# Nanobody design against a Microbacterium nuclear transport factor 2 family protein

The target is a nuclear transport factor 2 family protein from an unclassified Microbacterium.

Target sequence: MISRDASGRSLDDVETAIQAAMLVSDVSALDLLISDDLIFIGPDGSQISKAADLDAHRTGTTRFERIEEIEREIVPSEAGGRTVLGADVTIIDHGKRIETRLRWERSWTVAEGLWQVTRGRVTPAR

Starting nanobody, numbered sequentially rather than by an antibody scheme: QVQLVESGGGLVQVGGSLRLSCVVSGSIFGYSKLGWYRQAPGKRREMVADIGMYGSTDYAGSVKGRFTISRDNAKKTSYLQMNNVKPEDTGVYYCRLESRGTYWGQGTQVTVSS

Computed backbone of the complex, before any changes:
């Protein structure tokens, strides 16, 4: 069971890091945290690649103005782990401001010694 | 292969209501936006309403307060609720998906009669 990657970060640490990178659209940080093979599933079942996700941040198509965590679950496994994060968010979505509650589920693995997200899903939460 | 199928068009009396549906099939890639456009005889196709993946909506000024776009993500379906229809709402209504590419349905005719 892997508790920390080569840089000393736990699953808890990298979930915090990816949320922080999303909040400021830090594409360089996201690039390091996300596997090139990412499959991210949107609430409508759409499949979003790493390239598409980074482009949305670069262009401002999706921008998080606020992420207020309301729950977190960390589930380690032998090959990696899973994180769950629920938050109240303010999103700019195609230029429109939305306030809603979202729940992220992310699958993490260690690649080249560092944690990376390989799969993710976001759904509306209560 | 993404396909969009509209339904629910037809004849409706002035002041009446009609609900259009658009079912999306196939794999969607990228951040998605679903929309409704319309084309009246002799006019250009114009935006009516759209709805983003996270639920953001936008409407043409001519339909605000009368039409409502919604989406049901589980059914991969977009809806356009048309209330208090006017003769100017007559036309062919097209469903549009914008994601990595742009996809159109074949259209459904709406005819508003007096």
């Amino acid at each position: 069971m892997i508790s920390r990657d080569a840089s000393g970060r736990s699953l808890d640490d990298v979930e915090t890091a990816i949320q922080a990178a999303m909040l400021v659209s830090d594409v360089s940080a996201l690039d390091l945290l996300i596997s090139d093979d990412l499959i991210f599933i949107g609430p409508d079942g759409s499949q979003i690649s790493k390239a598409a996700d980074l482009d949305a941040h670069r262009t401002g198509t999706t921008r998080f103005e606020r992420i207020e965590e309301i729950e977190r679950e960390i589930v380690p496994s032998e090959a990696g782990g899973r994180t769950v994060l629920g938050a109240d968010v303010t999103i700019i979505d195609h230029g429109k401001r939305i306030e809603t509650r979202l729940r992220w589920e992310r699958s993490w693995t260690v690649a080249e010694g560092l944690w990376q997200v390989t799969r993710g899903r976001v759904t509306p939460a209560r | 292969q993404v396909q969009l199928v509209e339904s629910g068009g037809g004849l409706v009396q002035v002041g009446g209501s009609l609900r259009l549906s658009c079912v999306v099939s196939g794999s969607i890639f990228g951040y998605s936006k679903l929309g409704w456009y319309r084309q009246a005889p002799g006019k250009r196709r114009e935006m009516v309403a759209d709805i983003g993946m996270y639920g953001s909506t936008d409407y043409a000024g001519s339909v605000k307060g009368r039409f409502t776009i919604s989406r049901d993500n589980a059914k991969k379906t977009s809806y356009l609720q048309m209330n208090n229809v006017k003769p100017e709402d007559t036309g062919v209504y097209y469903c549009r998906l914008e994601s990595r590419g742009t996809y159109w349905g074949q259209g459904t005719q709406v005819t508003v009669s007096s």

Every structure and effect described here is a prediction, and none rests on a binding measurement.

Round 1. The substitutions p.Tyr31Ala/p.Lys33Arg, both in CDR1, are predicted to weaken binding greatly. In the starting design, Tyr31 lies against target Ile48 and Ala56 and hydrogen-bonds to target Asp53, while Lys33 only grazes target His94. The variant cannot be placed reliably. Losing the ring and hydroxyl is a plausible cause, though Arg33 may contribute. The starting design remains the template, meaning the best design so far, from which each variant is made and against which it is judged.

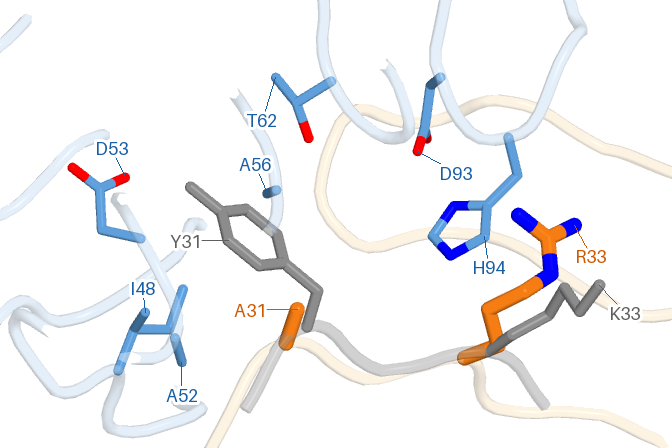
The p.Tyr31Ala/p.Lys33Arg sites, with old side chains in gray, new ones in orange, and target residues including Ile48, Asp53, Ala56 and His94 in blue. Throughout, dashed lines are the polar contacts of just the one model drawn; the description keeps to bonds found in a majority of the models.

Round 2. With p.Met53Ser/p.Ser99Asn, the nanobody is expected to be a much stronger binder. In CDR2, Met53 rests on target loop residues Pro43 and Asp44 and on target Ile48. The smaller Ser53 instead hydrogen-bonds to target His94 and, through its backbone, to target Asp93. Binder Tyr31 gains packing against target Pro43 as framework Asn73 loses it. Position 99 in CDR3 makes no lasting contact before or after, so Ser53 is the likelier cause, although it is not tested alone. Both substitutions enter the template.

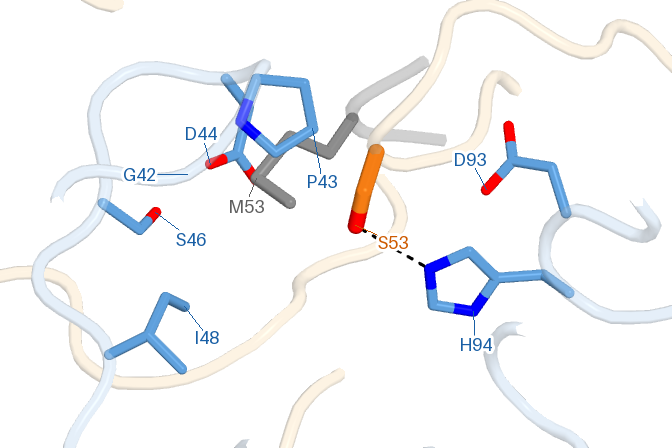
The p.Met53Ser substitution among target Pro43, Asp44, Ile48, Asp93 and His94.

Round 3. Predicted binding is far weaker with p.Ser53Met/p.Tyr54Phe in CDR2. The template's Ser53 bonds to target Asp93 and His94, and its Tyr54 sits in a largely hydrophobic patch of target Pro43, Thr62, Phe64, Ile91 and Leu102. No dependable complex emerges. Restoring methionine may undo the previous gain, but its effect cannot be separated from that of the missing tyrosine hydroxyl.

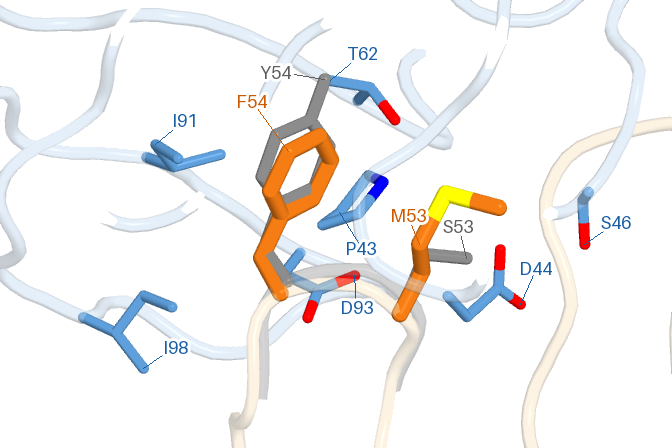
The p.Ser53Met/p.Tyr54Phe pair beside target Pro43, Asp44, Ile91 and Asp93.

Round 4. The p.Tyr31His/p.Tyr54Phe variant is a much poorer predicted binder. Both template tyrosines touch target Pro43, and Tyr31 also reaches Asp53 and Ala56 on a target helix. The smaller, more polar histidine may fail to span that surface, but the variant's position is too uncertain to show its contacts.

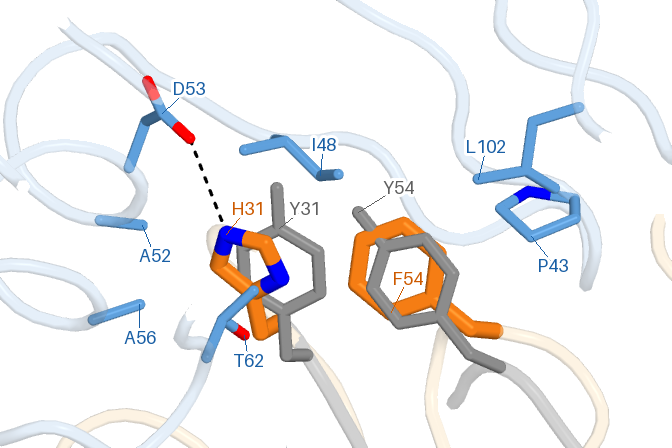
Target Pro43, Ile48, Asp53 and Leu102 around p.Tyr31His/p.Tyr54Phe.

Round 5. Introducing p.Phe29Ser/p.Tyr54Phe leaves predicted binding about the same. In CDR1, position 29 trades packing on target Gln47 for a hydrogen bond to the backbone of target Ser49. Phe54 loses target Phe64 but keeps the tyrosine's other contacts, including the backbone bond to target Asp93. Unless the two effects cancel, the ring at 54 matters more than its hydroxyl. Neither substitution is kept.

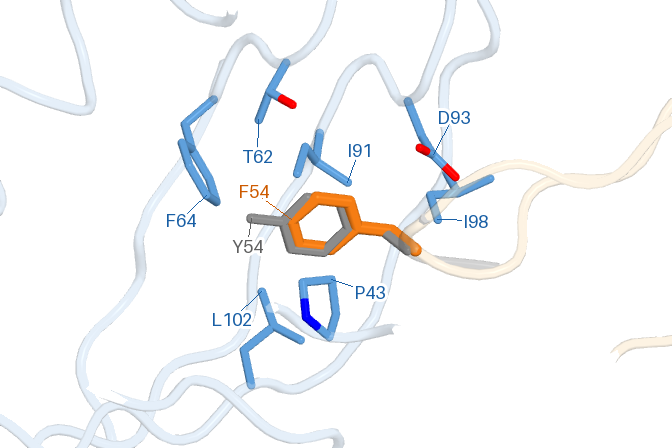
The p.Tyr54Phe site with target Pro43, Thr62, Phe64, Ile91 and Leu102.

Round 6. In CDR2, p.Gly52Ser/p.Tyr54Arg is expected to hurt badly. Gly52 lies at the fringe of target Asp93 and His94, where a side chain could crowd or reshape the binder's loop. Arginine would bring a charge to the mostly nonpolar patch that holds Tyr54. Both explanations are inferences, since the variant has no trustworthy binding mode.

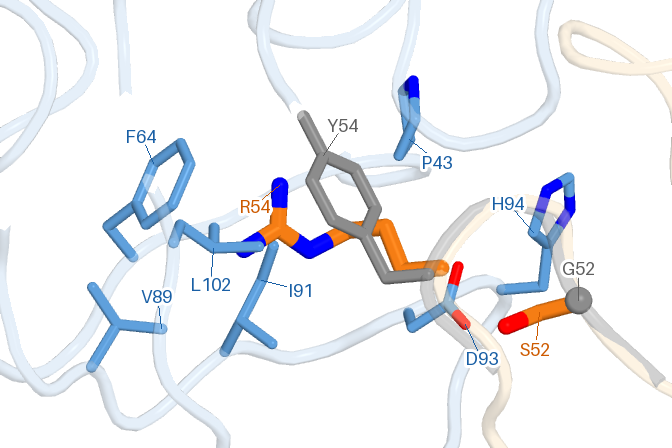
The p.Gly52Ser/p.Tyr54Arg variant laid onto the template's pose, near target Pro43, Ile91, Asp93 and His94.

Round 7. The pair p.Lys33Leu/p.Ser53Ala is predicted to strengthen binding. Leu33 lies against target His94, as the lysine does. Ala53 packs against target Asp44 and uses its backbone to bond to target Asp93 and His94, so the serine hydroxyl appears dispensable. The salt bridge to target Lys96 moves from binder Asp58 to binder Asp50. Removing the charge at 33 may free Asp50 for that role, but neither substitution is isolated. Both join the template.

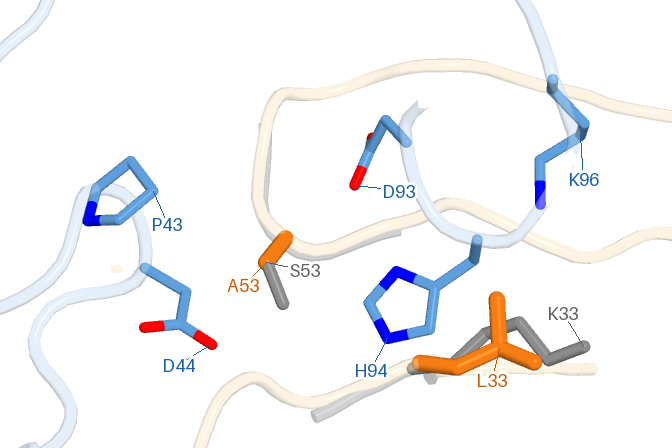
The p.Lys33Leu/p.Ser53Ala pair with target Asp44, Asp93, His94 and Lys96.

Round 8. With p.Tyr31Phe/p.Tyr54Phe, predicted binding is much weaker. Both rings keep their packing partners, but Phe31 loses the hydrogen bond to target Asp53 while gaining a backbone bond to target His94. Target Asp44 also loses a backbone bond from binder Ser32 and packing from binder Ala53. Since Phe54 is tolerated in round 5, the hydroxyl at 31 looks the more costly loss, although the template differs between these rounds.

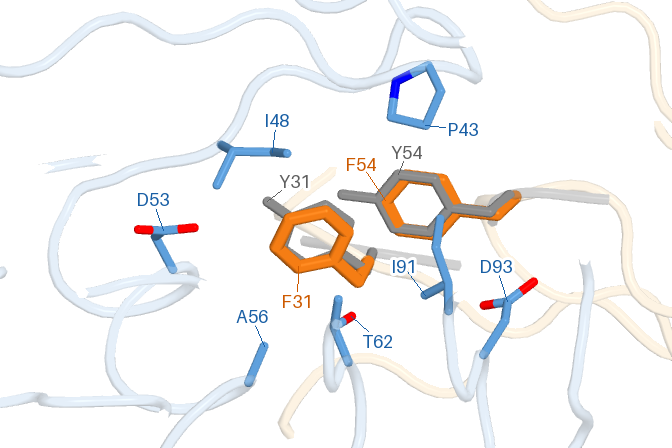
The p.Tyr31Phe/p.Tyr54Phe rings near target Pro43, Ile48, Asp53 and Ile91.

Round 9. A nanobody carrying p.Tyr54Asp/p.Ser56Gln is expected to be a far weaker binder. In CDR2, Ser56 hydrogen-bonds to both the side chain and backbone of target Asp93 and nestles against target Lys96 and Ile98. The variant finds no convincing placement. Glutamine may be too long for that niche, and Asp54 replaces a ring with a negative charge near target Asp93.

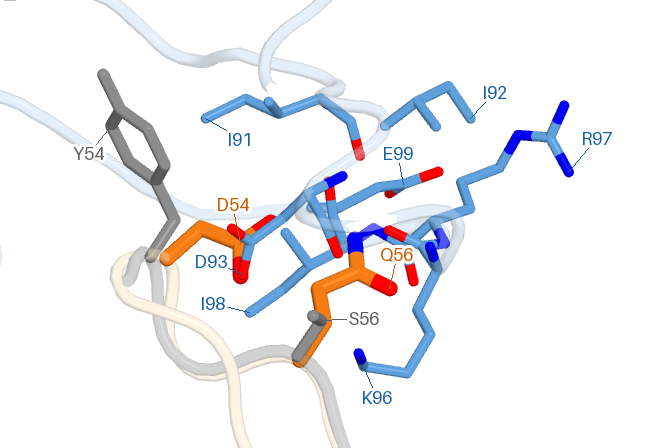
The p.Tyr54Asp/p.Ser56Gln variant superimposed on the template's pose, beside target Ile91, Asp93, Lys96 and Ile98.

Round 10. The CDR2 substitutions p.Asp50Glu/p.Ser56Thr are predicted to weaken binding sharply. Glu50 keeps the negative charge but loses the salt bridge to target Lys96. Thr56 retains only packing on target Ile98, and both it and binder Gly55 lose their bonds to target Asp93. New contacts from binder Tyr31, Arg71 and Asn73 do not appear to compensate. Each side chain grows by just one carbon, which suggests a tight geometric fit here.

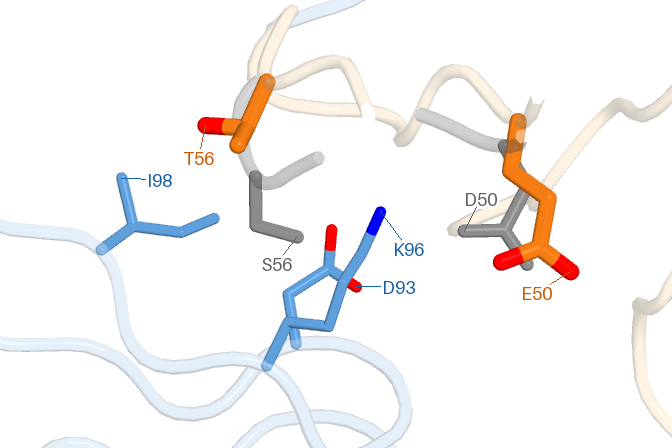
Target Asp93, Lys96 and Ile98 alongside p.Asp50Glu/p.Ser56Thr.

Round 11. Combining p.Gly52Lys/p.Tyr54Gln gives a far poorer predicted binder. A long, charged side chain replaces the glycine skirting target Asp93, His94 and Lys96, and a polar amide replaces the ring on target Pro43, Ile91 and Leu102. Crowding and lost hydrophobic packing are both plausible, but the modelled complex is too doubtful to distinguish them.

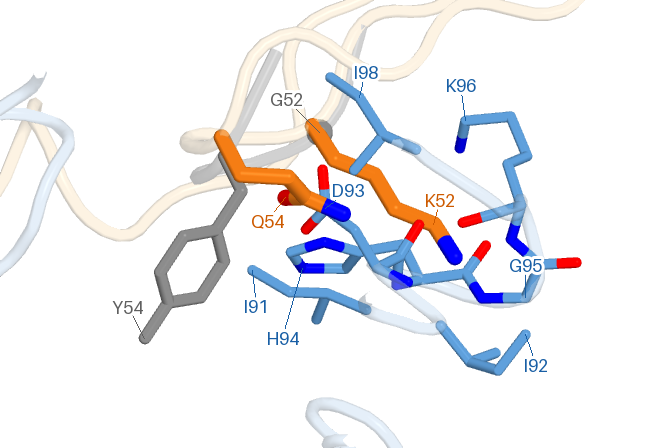
The p.Gly52Lys/p.Tyr54Gln variant overlaid on the template's pose, with target Ile91, Asp93, His94 and Lys96.

Round 12. The neighboring substitutions p.Ser56Asp/p.Thr57Ile are expected to hurt greatly. Asp56 still lies against target Asp93, Lys96 and Ile98, but sets a like charge beside Asp93 in place of serine's hydrogen bonds. Backbone bonds from binder Ala53 and Tyr54 to target Asp93 disappear, as does that from binder Ser32 to target Asp44. Position 57 only brushes target Lys96 in either form, making repulsion at 56 the likelier explanation.

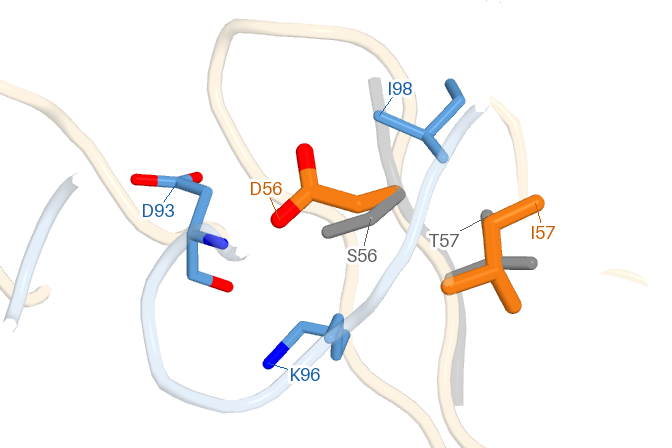
The p.Ser56Asp/p.Thr57Ile sites next to target Asp93, Lys96 and Ile98.

Round 13. For p.Gly52Lys/p.Ser56Asn, predicted binding is far weaker. Both substitutions enlarge small CDR2 residues near target Asp93 and Lys96, and the new contacts cannot be reliably assigned. Asparagine may not reproduce serine's short-range hydrogen bonds, while Lys52, shared with round 11, could be disruptive by itself.

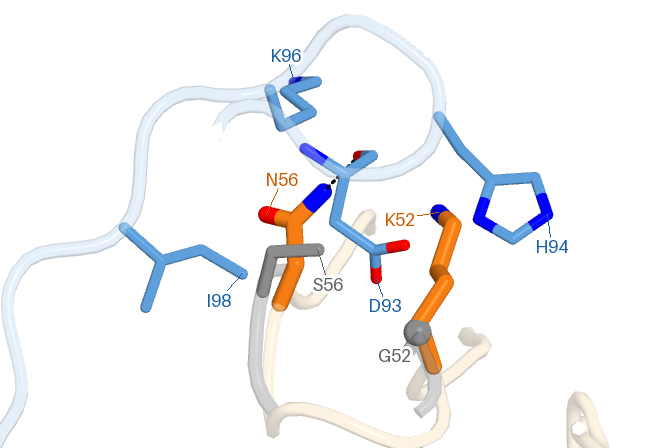
Target Asp93, His94, Lys96 and Ile98 around p.Gly52Lys/p.Ser56Asn.

Round 14. The p.Tyr31Ile/p.Gly52Val variant is expected to be a much weaker binder. Isoleucine is hydrophobic but cannot supply Tyr31's hydrogen bond to target Asp53, and valine adds branched bulk where Gly52 approaches target Asp93. With no credible bound arrangement to inspect, either change could be responsible.

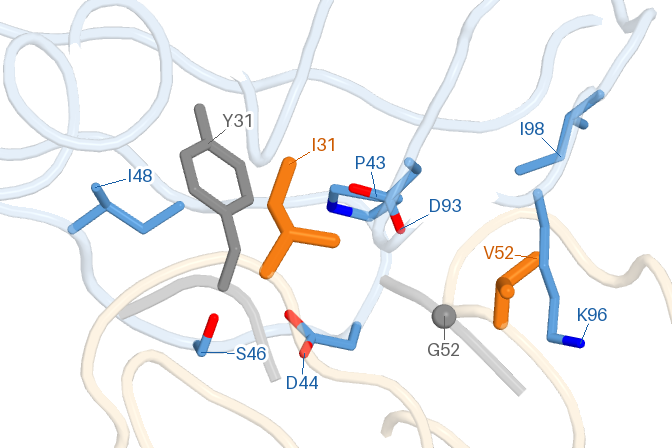
The p.Tyr31Ile/p.Gly52Val pair with target Pro43, Ile48, Asp93 and Lys96.

Round 15. Together, p.Asp50Thr/p.Tyr54Asn are predicted to weaken binding severely. Neutral threonine cannot form Asp50's salt bridge to target Lys96, and asparagine offers little of the surface that Tyr54 presents to target Pro43, Ile91 and Leu102. These losses may explain the result, though how the variant would sit remains unresolved.

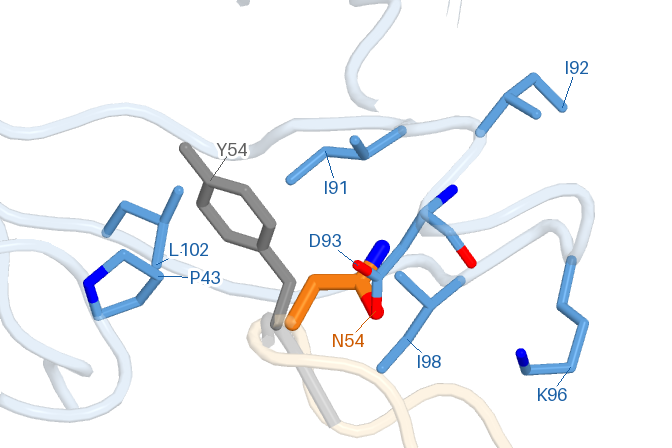
The p.Tyr54Asn site, with the variant laid onto the template's pose near target Pro43, Ile91, Asp93 and Leu102.

Round 16. With p.Ile28Thr/p.Ser32Tyr in CDR1, predicted binding is essentially unchanged. Thr28 gives up packing on target Ser46 and a backbone bond with target Gln47. Tyr32 loses serine's hydrogen bonds to target Asp44 and only skims the surface, while binder Ala53 stops packing on that aspartate. The contacts do not explain why these losses cost so little. The template stays as it is.

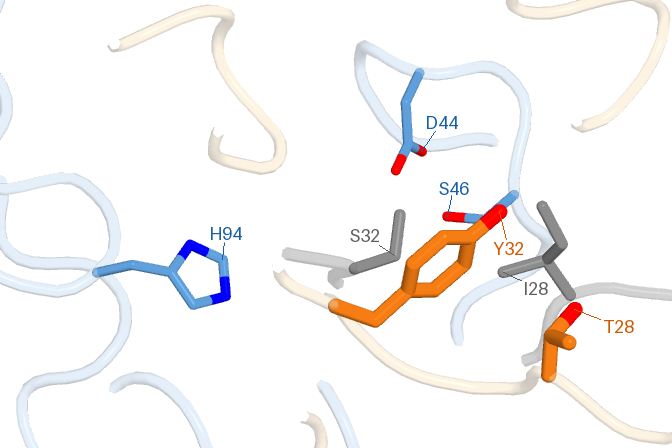
The p.Ile28Thr/p.Ser32Tyr sites beside target Asp44, Ser46 and His94.

Round 17. The combination p.Ile28Val/p.Ala53Glu makes a much poorer predicted binder. In the template, Ile28 touches target Ser46, and Ala53 sits between target Asp44 and Asp93. The variant's placement is uncertain, but a glutamate between two aspartates would plausibly be repelled. Valine seems the lesser suspect, given the tolerance of Thr28 in round 16.

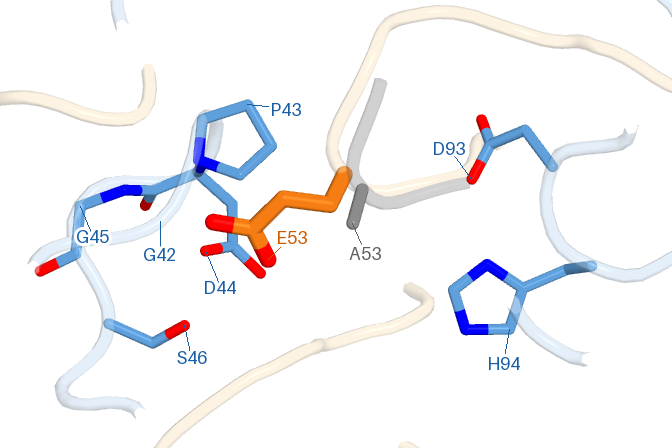
The p.Ala53Glu site, with the variant superimposed on the template's pose among target Pro43, Asp44, Asp93 and His94.

Round 18. Predicted binding is much weaker after p.Tyr54Arg/p.Thr57Asn. The template's Thr57 hardly reaches target Lys96, whereas Tyr54 covers the hydrophobic patch around target Ile91. As in round 6, a variant with Arg54 yields no reliable complex, which points to the lost ring without isolating it.

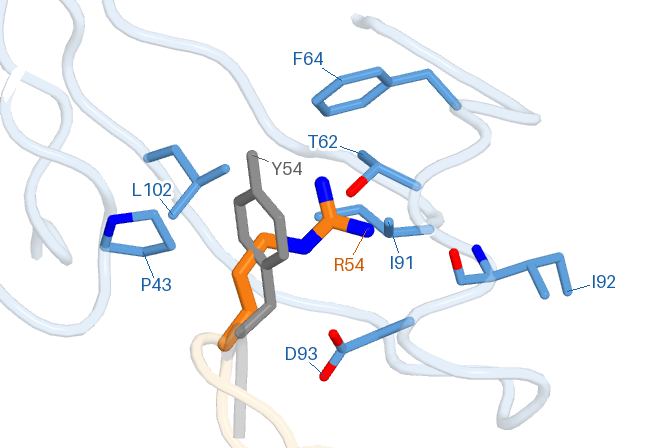
The p.Tyr54Arg site, with the variant overlaid on the template's pose near target Pro43, Phe64, Ile91 and Leu102.

Round 19. In CDR1, p.Ile28Leu/p.Gly30Leu is expected to hurt severely. Ile28 and Gly30 both pair backbone to backbone with Gln47 on a target strand, and Gly30 also bonds to target Ser46. A leucine at 30 could obstruct this close approach, although the variant is not placed well enough to confirm it.

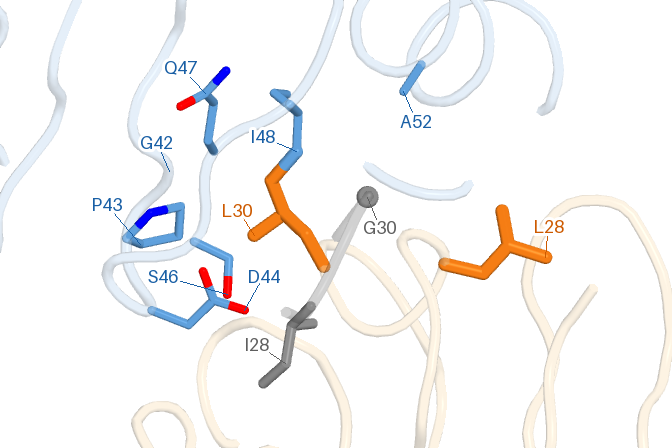
Target Ser46, Gln47 and Ile48 alongside p.Ile28Leu/p.Gly30Leu.

The best design is the template from round 7, which differs from the start by p.Lys33Leu/p.Met53Ala/p.Ser99Asn. It is expected to be a far stronger binder than the starting nanobody, and its interface is modelled with confidence.

Final sequence: QVQLVESGGGLVQVGGSLRLSCVVSGSIFGYSLLGWYRQAPGKRREMVADIGAYGSTDYAGSVKGRFTISRDNAKKTSYLQMNNVKPEDTGVYYCRLENRGTYWGQGTQVTVSS

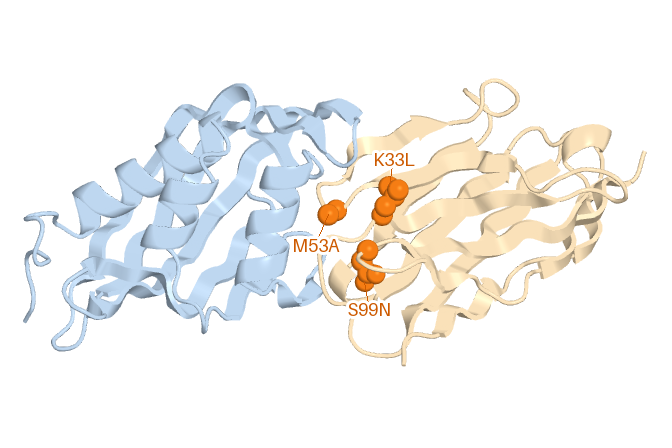
The whole final complex, with the target pale blue, the binder pale orange and the side chains from p.Lys33Leu/p.Met53Ala/p.Ser99Asn as orange spheres.

The predictions favor an interface carried by CDR1 and CDR2, although individual preferences are inferred from paired substitutions. CDR2 surrounds target Asp93 with hydrogen bonds from the backbone of residues 53 to 56 and the Ser56 side chain. It fares best with glycine at 52, a small residue such as alanine or serine at 53, and serine at 56. Position 54 needs an aromatic ring for target Pro43, Ile91 and Leu102, with tyrosine the safer choice, and binder Asp50 supplies a salt bridge to target Lys96.

In CDR1, the models favor Gly30 against the target strand at Gln47, and Tyr31 with its ring on target Pro43, Ile48 and Ala56 and its hydroxyl toward target Asp53. The best design also places Leu33 against target His94 and pairs framework Arg71, which is never varied, with target Asp44. Binder positions 28, 29 and 32 appear more forgiving.

The predictions argue against acidic residues at binder positions 53, 54 or 56, near the target's aspartates. They also disfavor added bulk at 30, 52 or 56, nonaromatic residues at 54, and replacing Tyr31 or Asp50, even with a close chemical relative.